# Designing a nanobody against a Rap1a domain-containing protein

The site on this Rap1a immunity protein domain-containing protein from Hyphomicrobiales poses a mixed chemical problem. Its helices and a short loop place hydrophobic side chains next to glutamates, arginines and exposed backbone, so a binder has to cover nonpolar surface while accommodating groups that need water or a polar partner. All structures and outcomes here are computed predictions, with no measured affinities behind them.

Target sequence: MLRCLAIAFTIAVAGPARAETVKIVGLGASTCDRFNKEIVGSPLIERDYFAWAQGFMSGALMRAPPGVDEGLDLSPPSVPLESQADFLRSFCAEKPDQDYMDAARALYHRLRGPKT

Starting nanobody (VHH): EVQLVESGGGLVQPGGSLTLSCAASGFTFSSSVMAWYRQAPGKKRELVAAINSPGITNYMDSVKGRFTISRDNAKNSVYLQMNSLRAEDTAVYYCARRDGVFLIKLSWGQGTLVTVSS

This is the structural model for those sequences.
Amino acid sequence: MLRCLAIAFTIAVAGPARAETVKIVGLGASTCDRFNKEIVGSPLIERDYFAWAQGFMSGALMRAPPGVDEGLDLSPPSVPLESQADFLRSFCAEKPDQDYMDAARALYHRLRGPKT
Amino acid sequence: EVQLVESGGGLVQPGGSLTLSCAASGFTFSSSVMAWYRQAPGKKRELVAAINSPGITNYMDSVKGRFTISRDNAKNSVYLQMNSLRAEDTAVYYCARRDGVFLIKLSWGQGTLVTVSS
């Protein structure tokens, strides 16, 4: 008789409750639209945003799994800091509804290069 | 090499209009924040207007509603349309490219003189 019933239960209970949302703090939580508006009047604010992006990417590199992104240069001569700033501005110009953190994540992937 | 060449200055009467132009080269113009600054005799150079890549603008309070900054990415050019000119607008006007990573790096041409006089 019995069969399965009690089992279907516990499975459903445990798994799903663990999908937590990661909350980003600081300038990366700003929308690209806000970034676009804020930087136009102040170079010092844009410098603050760029420093946040560098911190985010450094953190991502430090937390990468073993064997992933080892030796990755976040400041390569082939993509100088001015080009990185240009990338972030272009990303946010094209995608104003995304967060600045998304731009920083895209820059990280740009610096990693294509997967082969 | 970054080059910025301003033009379009001149003598104009109060209430008149003038359009300044800036031709840019030597950098990725379409992603840059571009600005006009001005310096009147005996005063600090001040930001007049700025425009970023998506076309969002910022103006100093005294020129809002009278001046319009615009850009043409196909021509690598920035413009400042100045209307309802006043004597206090008399200054040398400079086009600038803003370096958002460091302090403002301003490549200055000779500027273009705007004189508003009766």

Numbering is sequential along each chain and follows no antibody scheme. At the start, the binder's CDR2 lies against target N36, K37, V40 and G41, while CDR3 reaches target P43, E46, F50, L81 and E82. Each design mutates the template, meaning the best binder so far.

## 1. R98Y

Binder R98, in CDR3, hydrogen-bonds to the backbone of target I39, rests against P43 and forms a salt bridge with E46. Tyrosine here is computed to be unfavorable and is not kept. The variant has no reliable pose, which suggests that this template depends on arginine's reach or polar contacts.

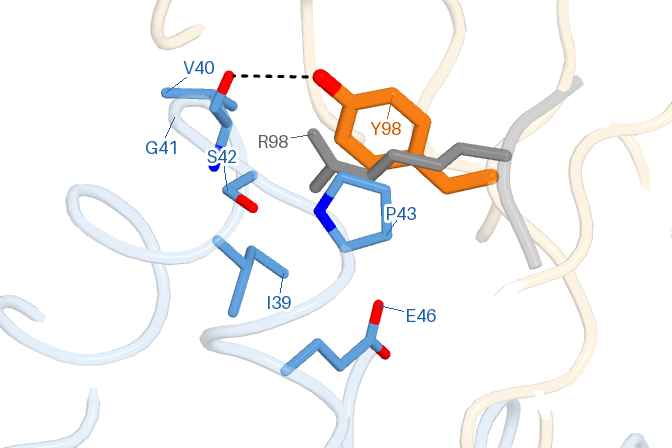
R98Y, with the old side chain in gray, the new one in orange and target residues, including I39, P43 and E46, in blue. The close-ups each come from a single predicted structure, whose polar contacts are dashed; a bond that most other predictions lack is treated as absent in the text.

## 2. N58E + R98Y

The same replacement of R98, the partner of target I39, P43 and E46, is paired with a mutation of CDR2 residue N58, which touches target V40 and G41. Predicted affinity is lower, and the template stands. No dependable pose emerges, so the glutamate apparently does not compensate for the change at 98.

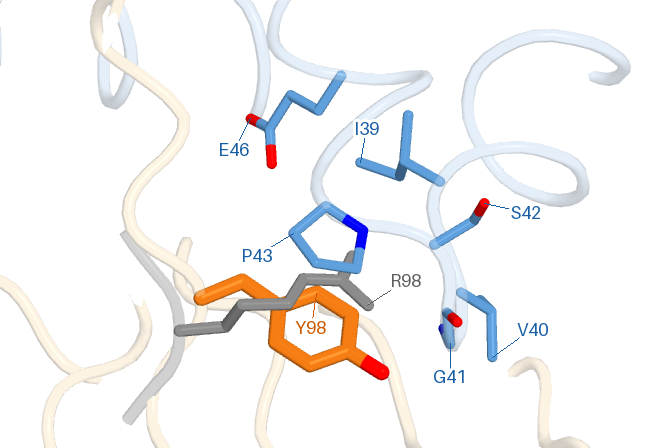
R98Y in the double mutant, beside target I39 through P43 and E46.

## 3. N58E

Binder N58, lying against target V40 and G41, now changes alone. The mutation is predicted to be neutral and is set aside. E58 retains only the G41 contact, while binder I56 picks up V40, perhaps offsetting the loss. The salt bridge from R98 to target E46 also disappears without a net penalty.

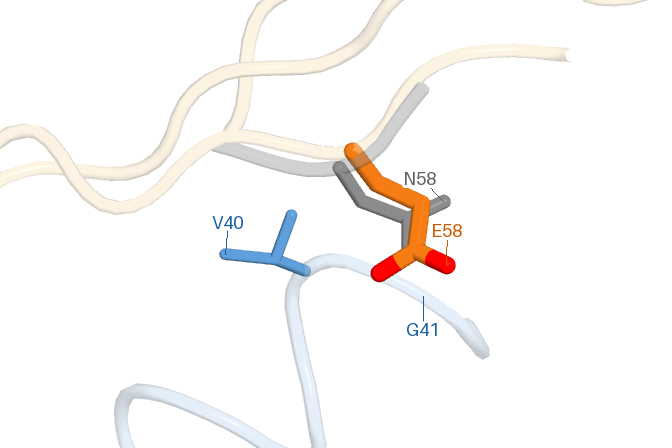
N58E beside target V40 and G41.

## 4. R98L

Leucine replaces the arginine that engages target I39, P43 and E46. The calculation disfavors it, so R98 stays. The complex cannot be modelled with confidence. With both an aromatic and an aliphatic replacement disfavored, hydrophobic bulk seems insufficient at this position in the starting sequence.

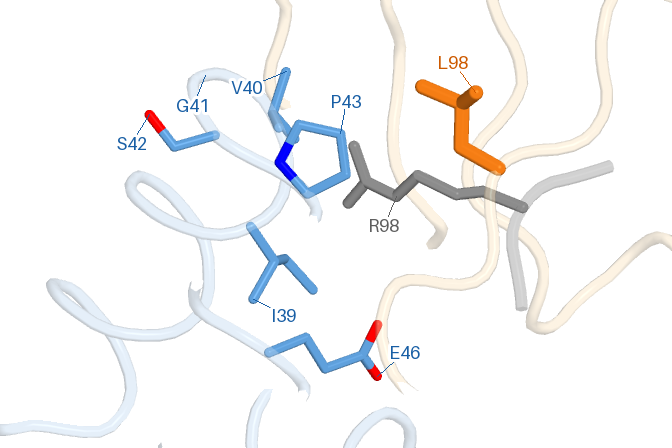
R98L with target residues including I39, P43 and E46.

## 5. F102R

F102, in CDR3, leans on target L81. With arginine in its place, predicted affinity is about the same, and the template is unchanged. R102 forms a salt bridge with target E82, plausibly trading a nonpolar contact for a charge pair of similar worth.

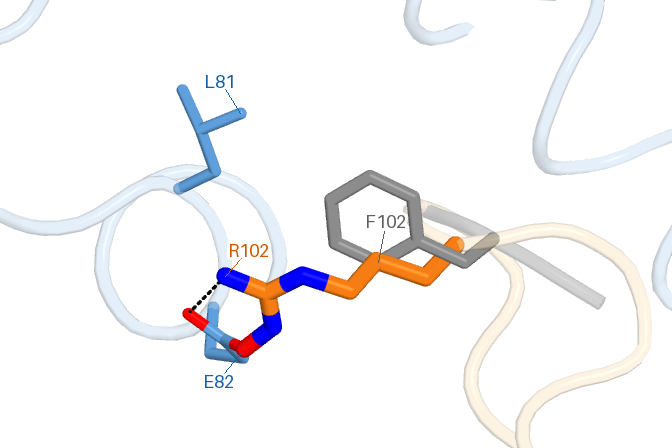
F102R next to target L81 and E82.

## 6. V33M + L103P

V33, in CDR1, only grazes target I39, V40, E46 and R89, and L103, in CDR3, has no lasting target contact. The pair is predicted to be beneficial and becomes the template.

M33 settles against target I39 and V40, while P103 still has no stable partner. Binder L47 gains target G41, F102 gains target R47, and R98 adds a backbone hydrogen bond with target R89 as binder S31 loses its own. Methionine's length may improve hydrophobic packing, and proline may stiffen CDR3, but neither mutation can be credited alone.

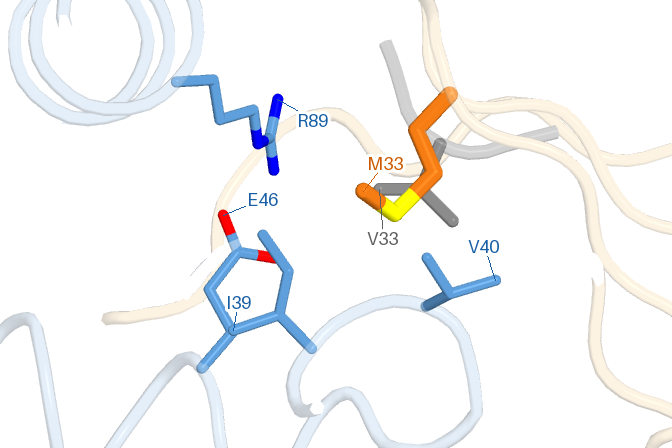
V33M with target I39, V40, E46 and R89.

## 7. V101R

In the new template, CDR3 residue V101 nestles against target E46, R47 and F50. Arginine is computed to be strongly unfavorable and is discarded. No trustworthy pose results. A long, charged side chain probably fits poorly where compact valine meets an aromatic ring and neighboring side chains.

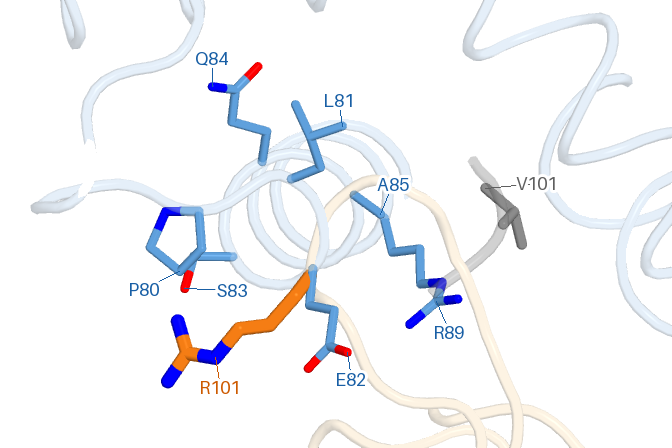
V101R laid onto the template's pose, with target P80 through A85 and R89.

## 8. V101E + K105H

Binder V101 contacts target E46, R47 and F50, and binder K105 forms a salt bridge with target E82. Mutating both gives much lower predicted affinity, and neither change is kept. The binding geometry is unresolved. Burying an acid near target E46 and removing the lysine's charge pair could each contribute.

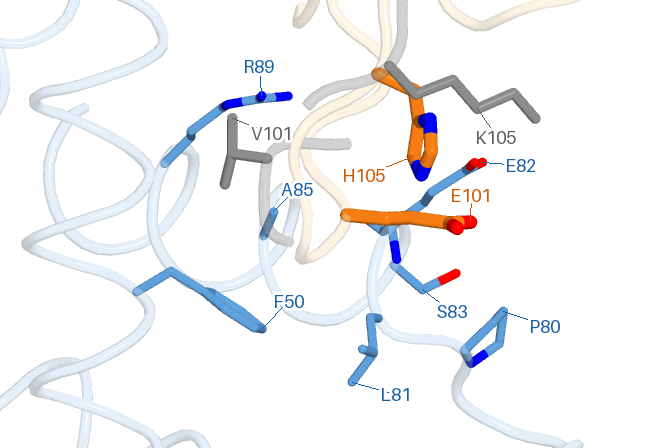
V101E + K105H laid onto the template's pose, near target F50, E82, A85 and R89.

## 9. D99E

D99, in CDR3, makes only glancing contact with target E82 and R89. Lengthening it by a methylene is predicted to be deleterious, so aspartate remains. E99 brings its negative charge close to target E82, and binder R98 loses its backbone hydrogen bond with target R89. Repulsion between the acids is a likely cause.

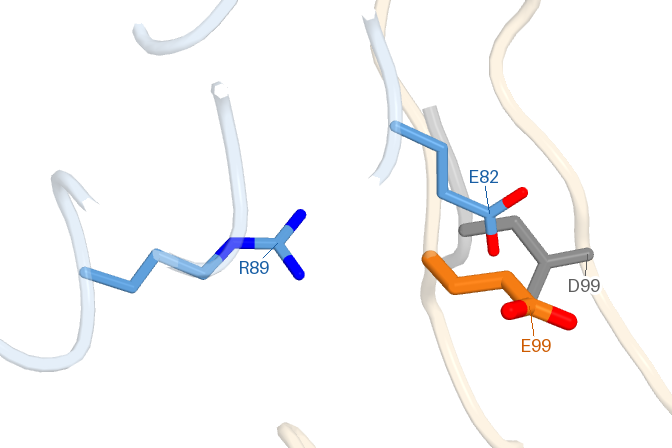
D99E with target E82 and R89.

## 10. V101Q

Glutamine, polar but uncharged, replaces the valine lying against target E46, R47 and F50. It is heavily disfavored by the calculation and is dropped. Again there is no credible pose. Charge alone therefore seems not to explain this position's sensitivity, and valine's size, branching or nonpolar character probably matters.

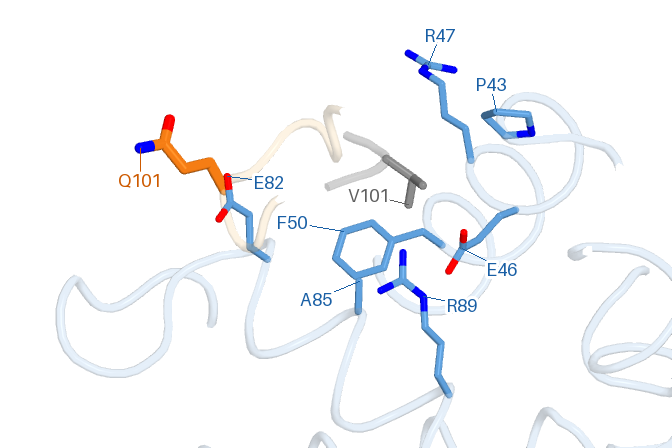
V101Q laid onto the template's pose, among target P43, E46, R47, F50 and E82.

## 11. T57V + F102I

T57, in CDR2, just brushes target V40, while binder F102 lies against target R47 and F50. The calculation finds little difference, and the template stands. V57 remains marginal, and I102 keeps the same partners as phenylalanine, suggesting that this contact does not require an aromatic ring.

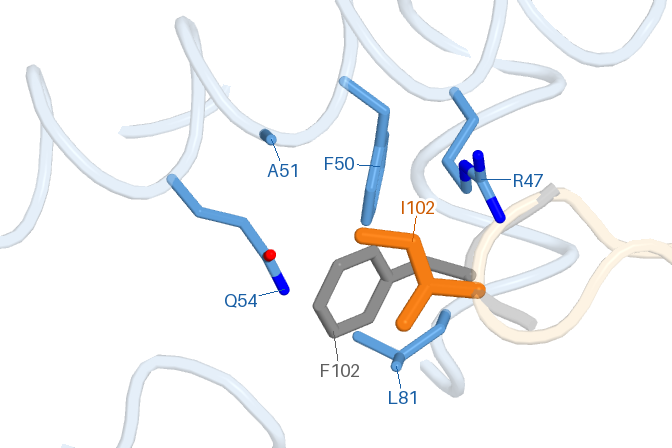
F102I with target residues including R47, F50 and L81.

## 12. I104G

Glycine removes a CDR3 side chain that covers target P43, L44 and R47. The change is predicted to be neutral and is not adopted. G104 makes no persistent contact, and the pose shifts. Binder R98 loses its bonds to target I39 and E46, while D99 gains a salt bridge with target R89. The new arrangement may make up for the lost packing.

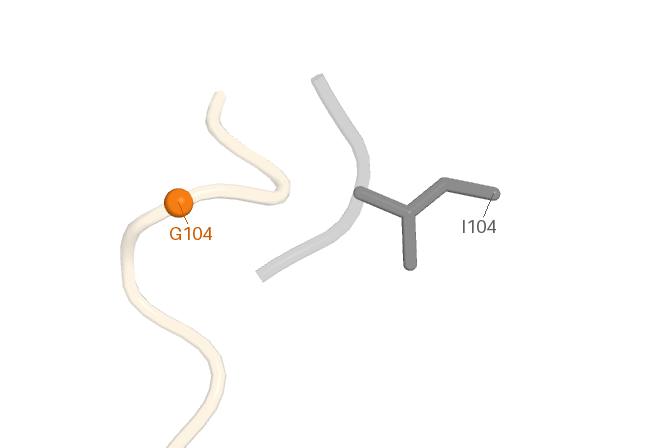
I104G, with the old binder laid onto the new pose and no target residue near enough to draw.

## 13. M33D

Aspartate replaces the binder methionine resting on target I39 and V40. Predicted affinity hardly moves, and M33 stays. D33 has no steady partner, but hydrogen bonds involving backbone appear between binder N58 and target V40, and between V101 and target R47. These may compensate for the missing hydrophobic contact.

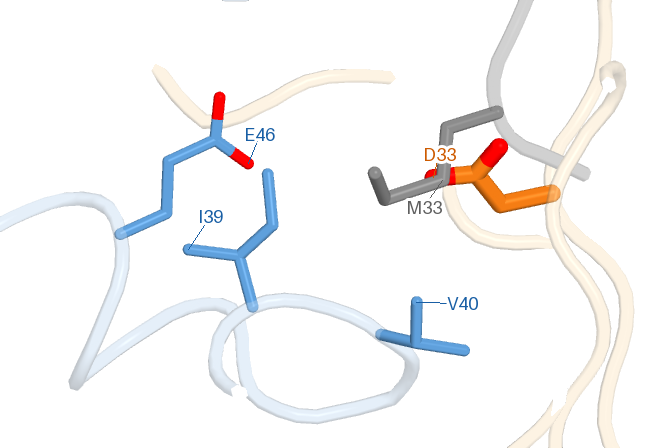
M33D beside target I39, V40 and E46.

## 14. P54N + G100K

P54, in CDR2, contacts target A93, and G100, in CDR3, skims target E82. Together the mutations are computed to be neutral, and neither is carried forward. N54 largely lets go of A93, while K100 lies against E82 without forming a salt bridge. The gains and losses may cancel.

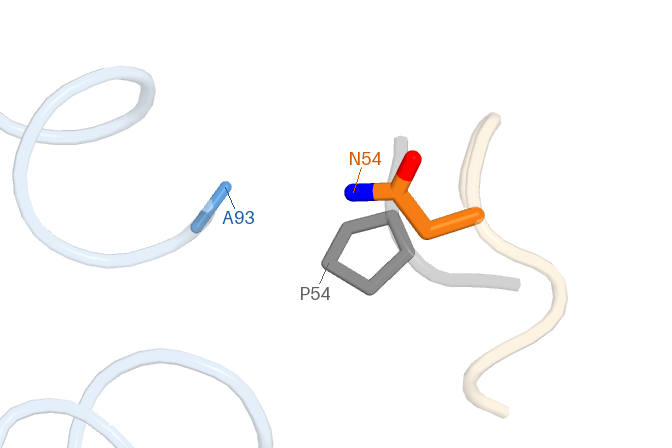
P54N next to target A93.

## 15. N52F + R98W

N52, in CDR2, hydrogen-bonds to the backbone of target N36 and touches V40. Binder R98 bonds with target I39, V40, E46 and R89 and rests on P43. The double mutation is computed to be unfavorable, leaving the template as it is.

F52 contacts target A93 instead, and W98 lies on target G41 and P43. Their packing may not repay the lost polar bonds, though the responsibility of each ring is unknown.

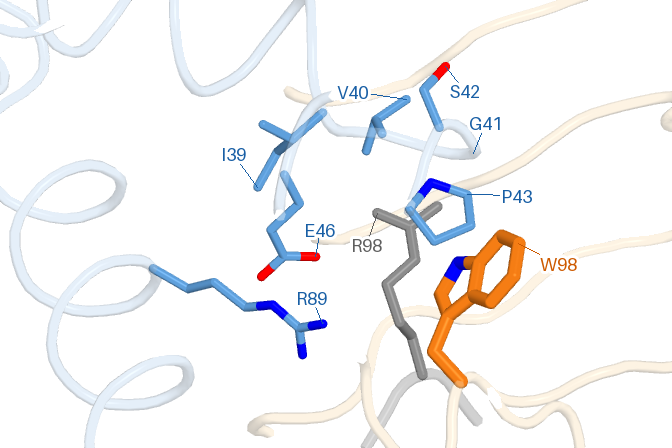
R98W with target I39 through P43, E46 and R89.

## 16. N52S

Serine shortens the binder side chain that reaches target V40 and the backbone of N36. The calculation favors it, and it joins the template.

S52 itself scarcely reaches V40. However, binder N58 now hydrogen-bonds to the backbone of target V40, and V101 gains target P43 and a backbone hydrogen bond with R47. Binder R98 gives up its hydrogen bonds to target I39 and R89. A smaller residue may let the loops settle differently, but the same gains appear in neutral designs 13 and 14, so contacts do not fully explain the result.

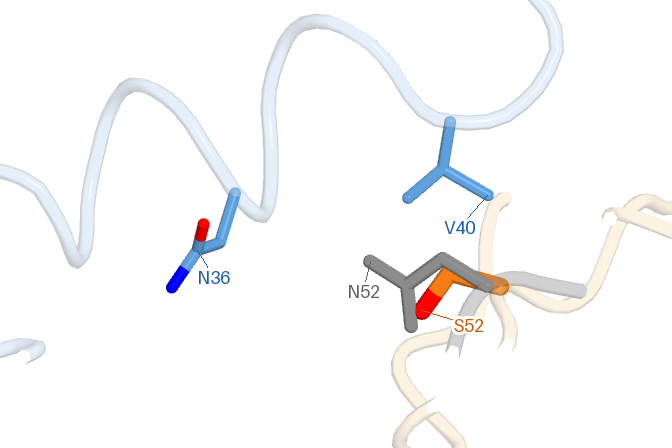
N52S beside target N36 and V40.

## 17. V101E

Binder V101 now sits against target P43, E46 and R47, with backbone hydrogen bonds to R47 and E82. Glutamate is predicted to be severely deleterious, and valine is retained. No convincing pose is found. Here the mutation acts without K105H, supporting the inference that this spot excludes longer, polar side chains.

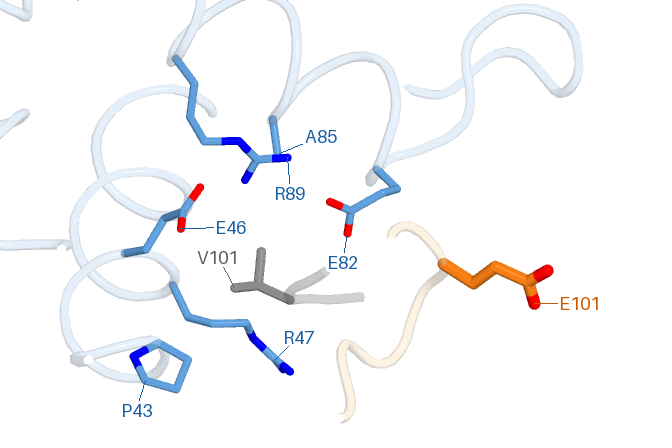
V101E laid onto the template's pose, near target P43, E46, R47 and E82.

## 18. R98Y

In the current template, R98 touches target P43 and pairs with target E46. With tyrosine, predicted affinity is higher, and this design becomes the template.

Y98 lies against target G41 and P43, where glycine and proline offer a plausible seat for a flat ring. The same mutation is disfavored in design 1, before V33M, L103P and N52S. Arginine has since lost its hydrogen bonding to the target backbone, so replacing it probably sacrifices less.

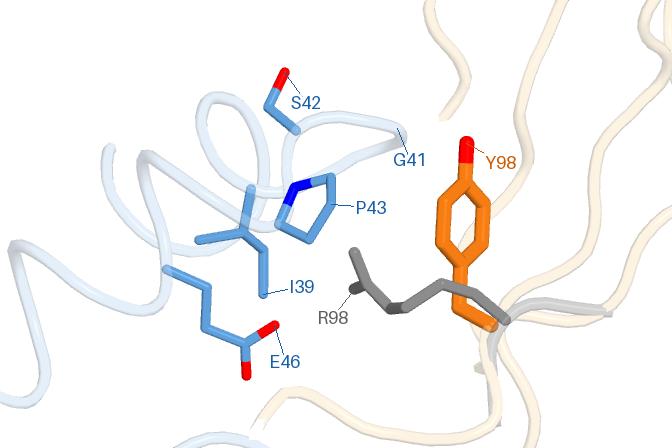
R98Y with target I39, G41, S42, P43 and E46.

## 19. A50M + F102Y

A50, in CDR2, touches target V40. Binder F102 contacts target R47, F50 and L81 and has a backbone hydrogen bond with E82. Enlarging both is strongly disfavored by the calculation, and the template is kept. The variant cannot be placed reliably. Methionine may crowd V40, or the tyrosine hydroxyl may be buried without a partner, but this design cannot separate the two.

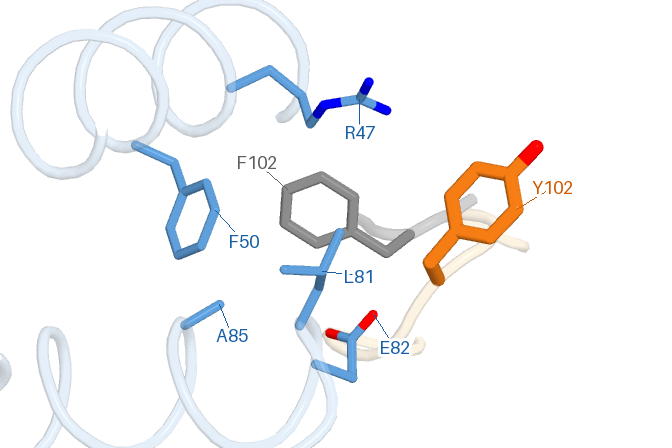
F102Y laid onto the template's pose, near target R47, F50, L81 and E82.

## The resulting nanobody

The best overall is design 18, carrying V33M + N52S + R98Y + L103P. Its predicted affinity is far higher than that of the starting nanobody, and its interface is modelled with confidence.

Final sequence: EVQLVESGGGLVQPGGSLTLSCAASGFTFSSSMMAWYRQAPGKKRELVAAISSPGITNYMDSVKGRFTISRDNAKNSVYLQMNSLRAEDTAVYYCARYDGVFPIKLSWGQGTLVTVSS

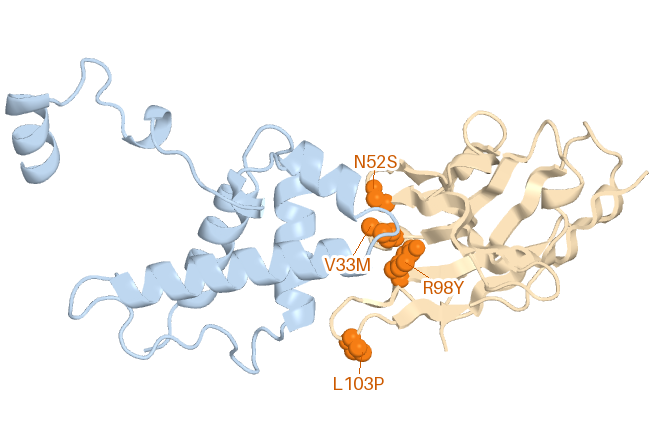
The final complex, with the target in pale blue, the binder in pale orange and the side chains that differ from the start as orange spheres.

## What this target wants from a binder

The predictions favor mostly nonpolar packing supported by backbone hydrogen bonds. The clearest preference is for compact, hydrophobic V101 against target P43, E46 and R47. Beside it, binder F102 covers target R47, F50 and L81, although isoleucine and arginine are tolerated in earlier templates. Binder I104 adds packing but appears dispensable.

Around target V40, the favored arrangement has a small A50, hydrophobic M33 and I56, and N58 bonding to the target backbone, with some latitude at 33 and 58. Serine is preferred to asparagine at binder position 52. Position 98 depends on context: arginine is favored in the starting sequence, and tyrosine against target G41 and P43 once the other three mutations are present.

The calculations argue against long polar or charged residues at binder position 101, a longer acid at 99 near target E82, and the pairs N52F + R98W and A50M + F102Y. They also suggest retesting a rejected mutation once the contacts around it have changed.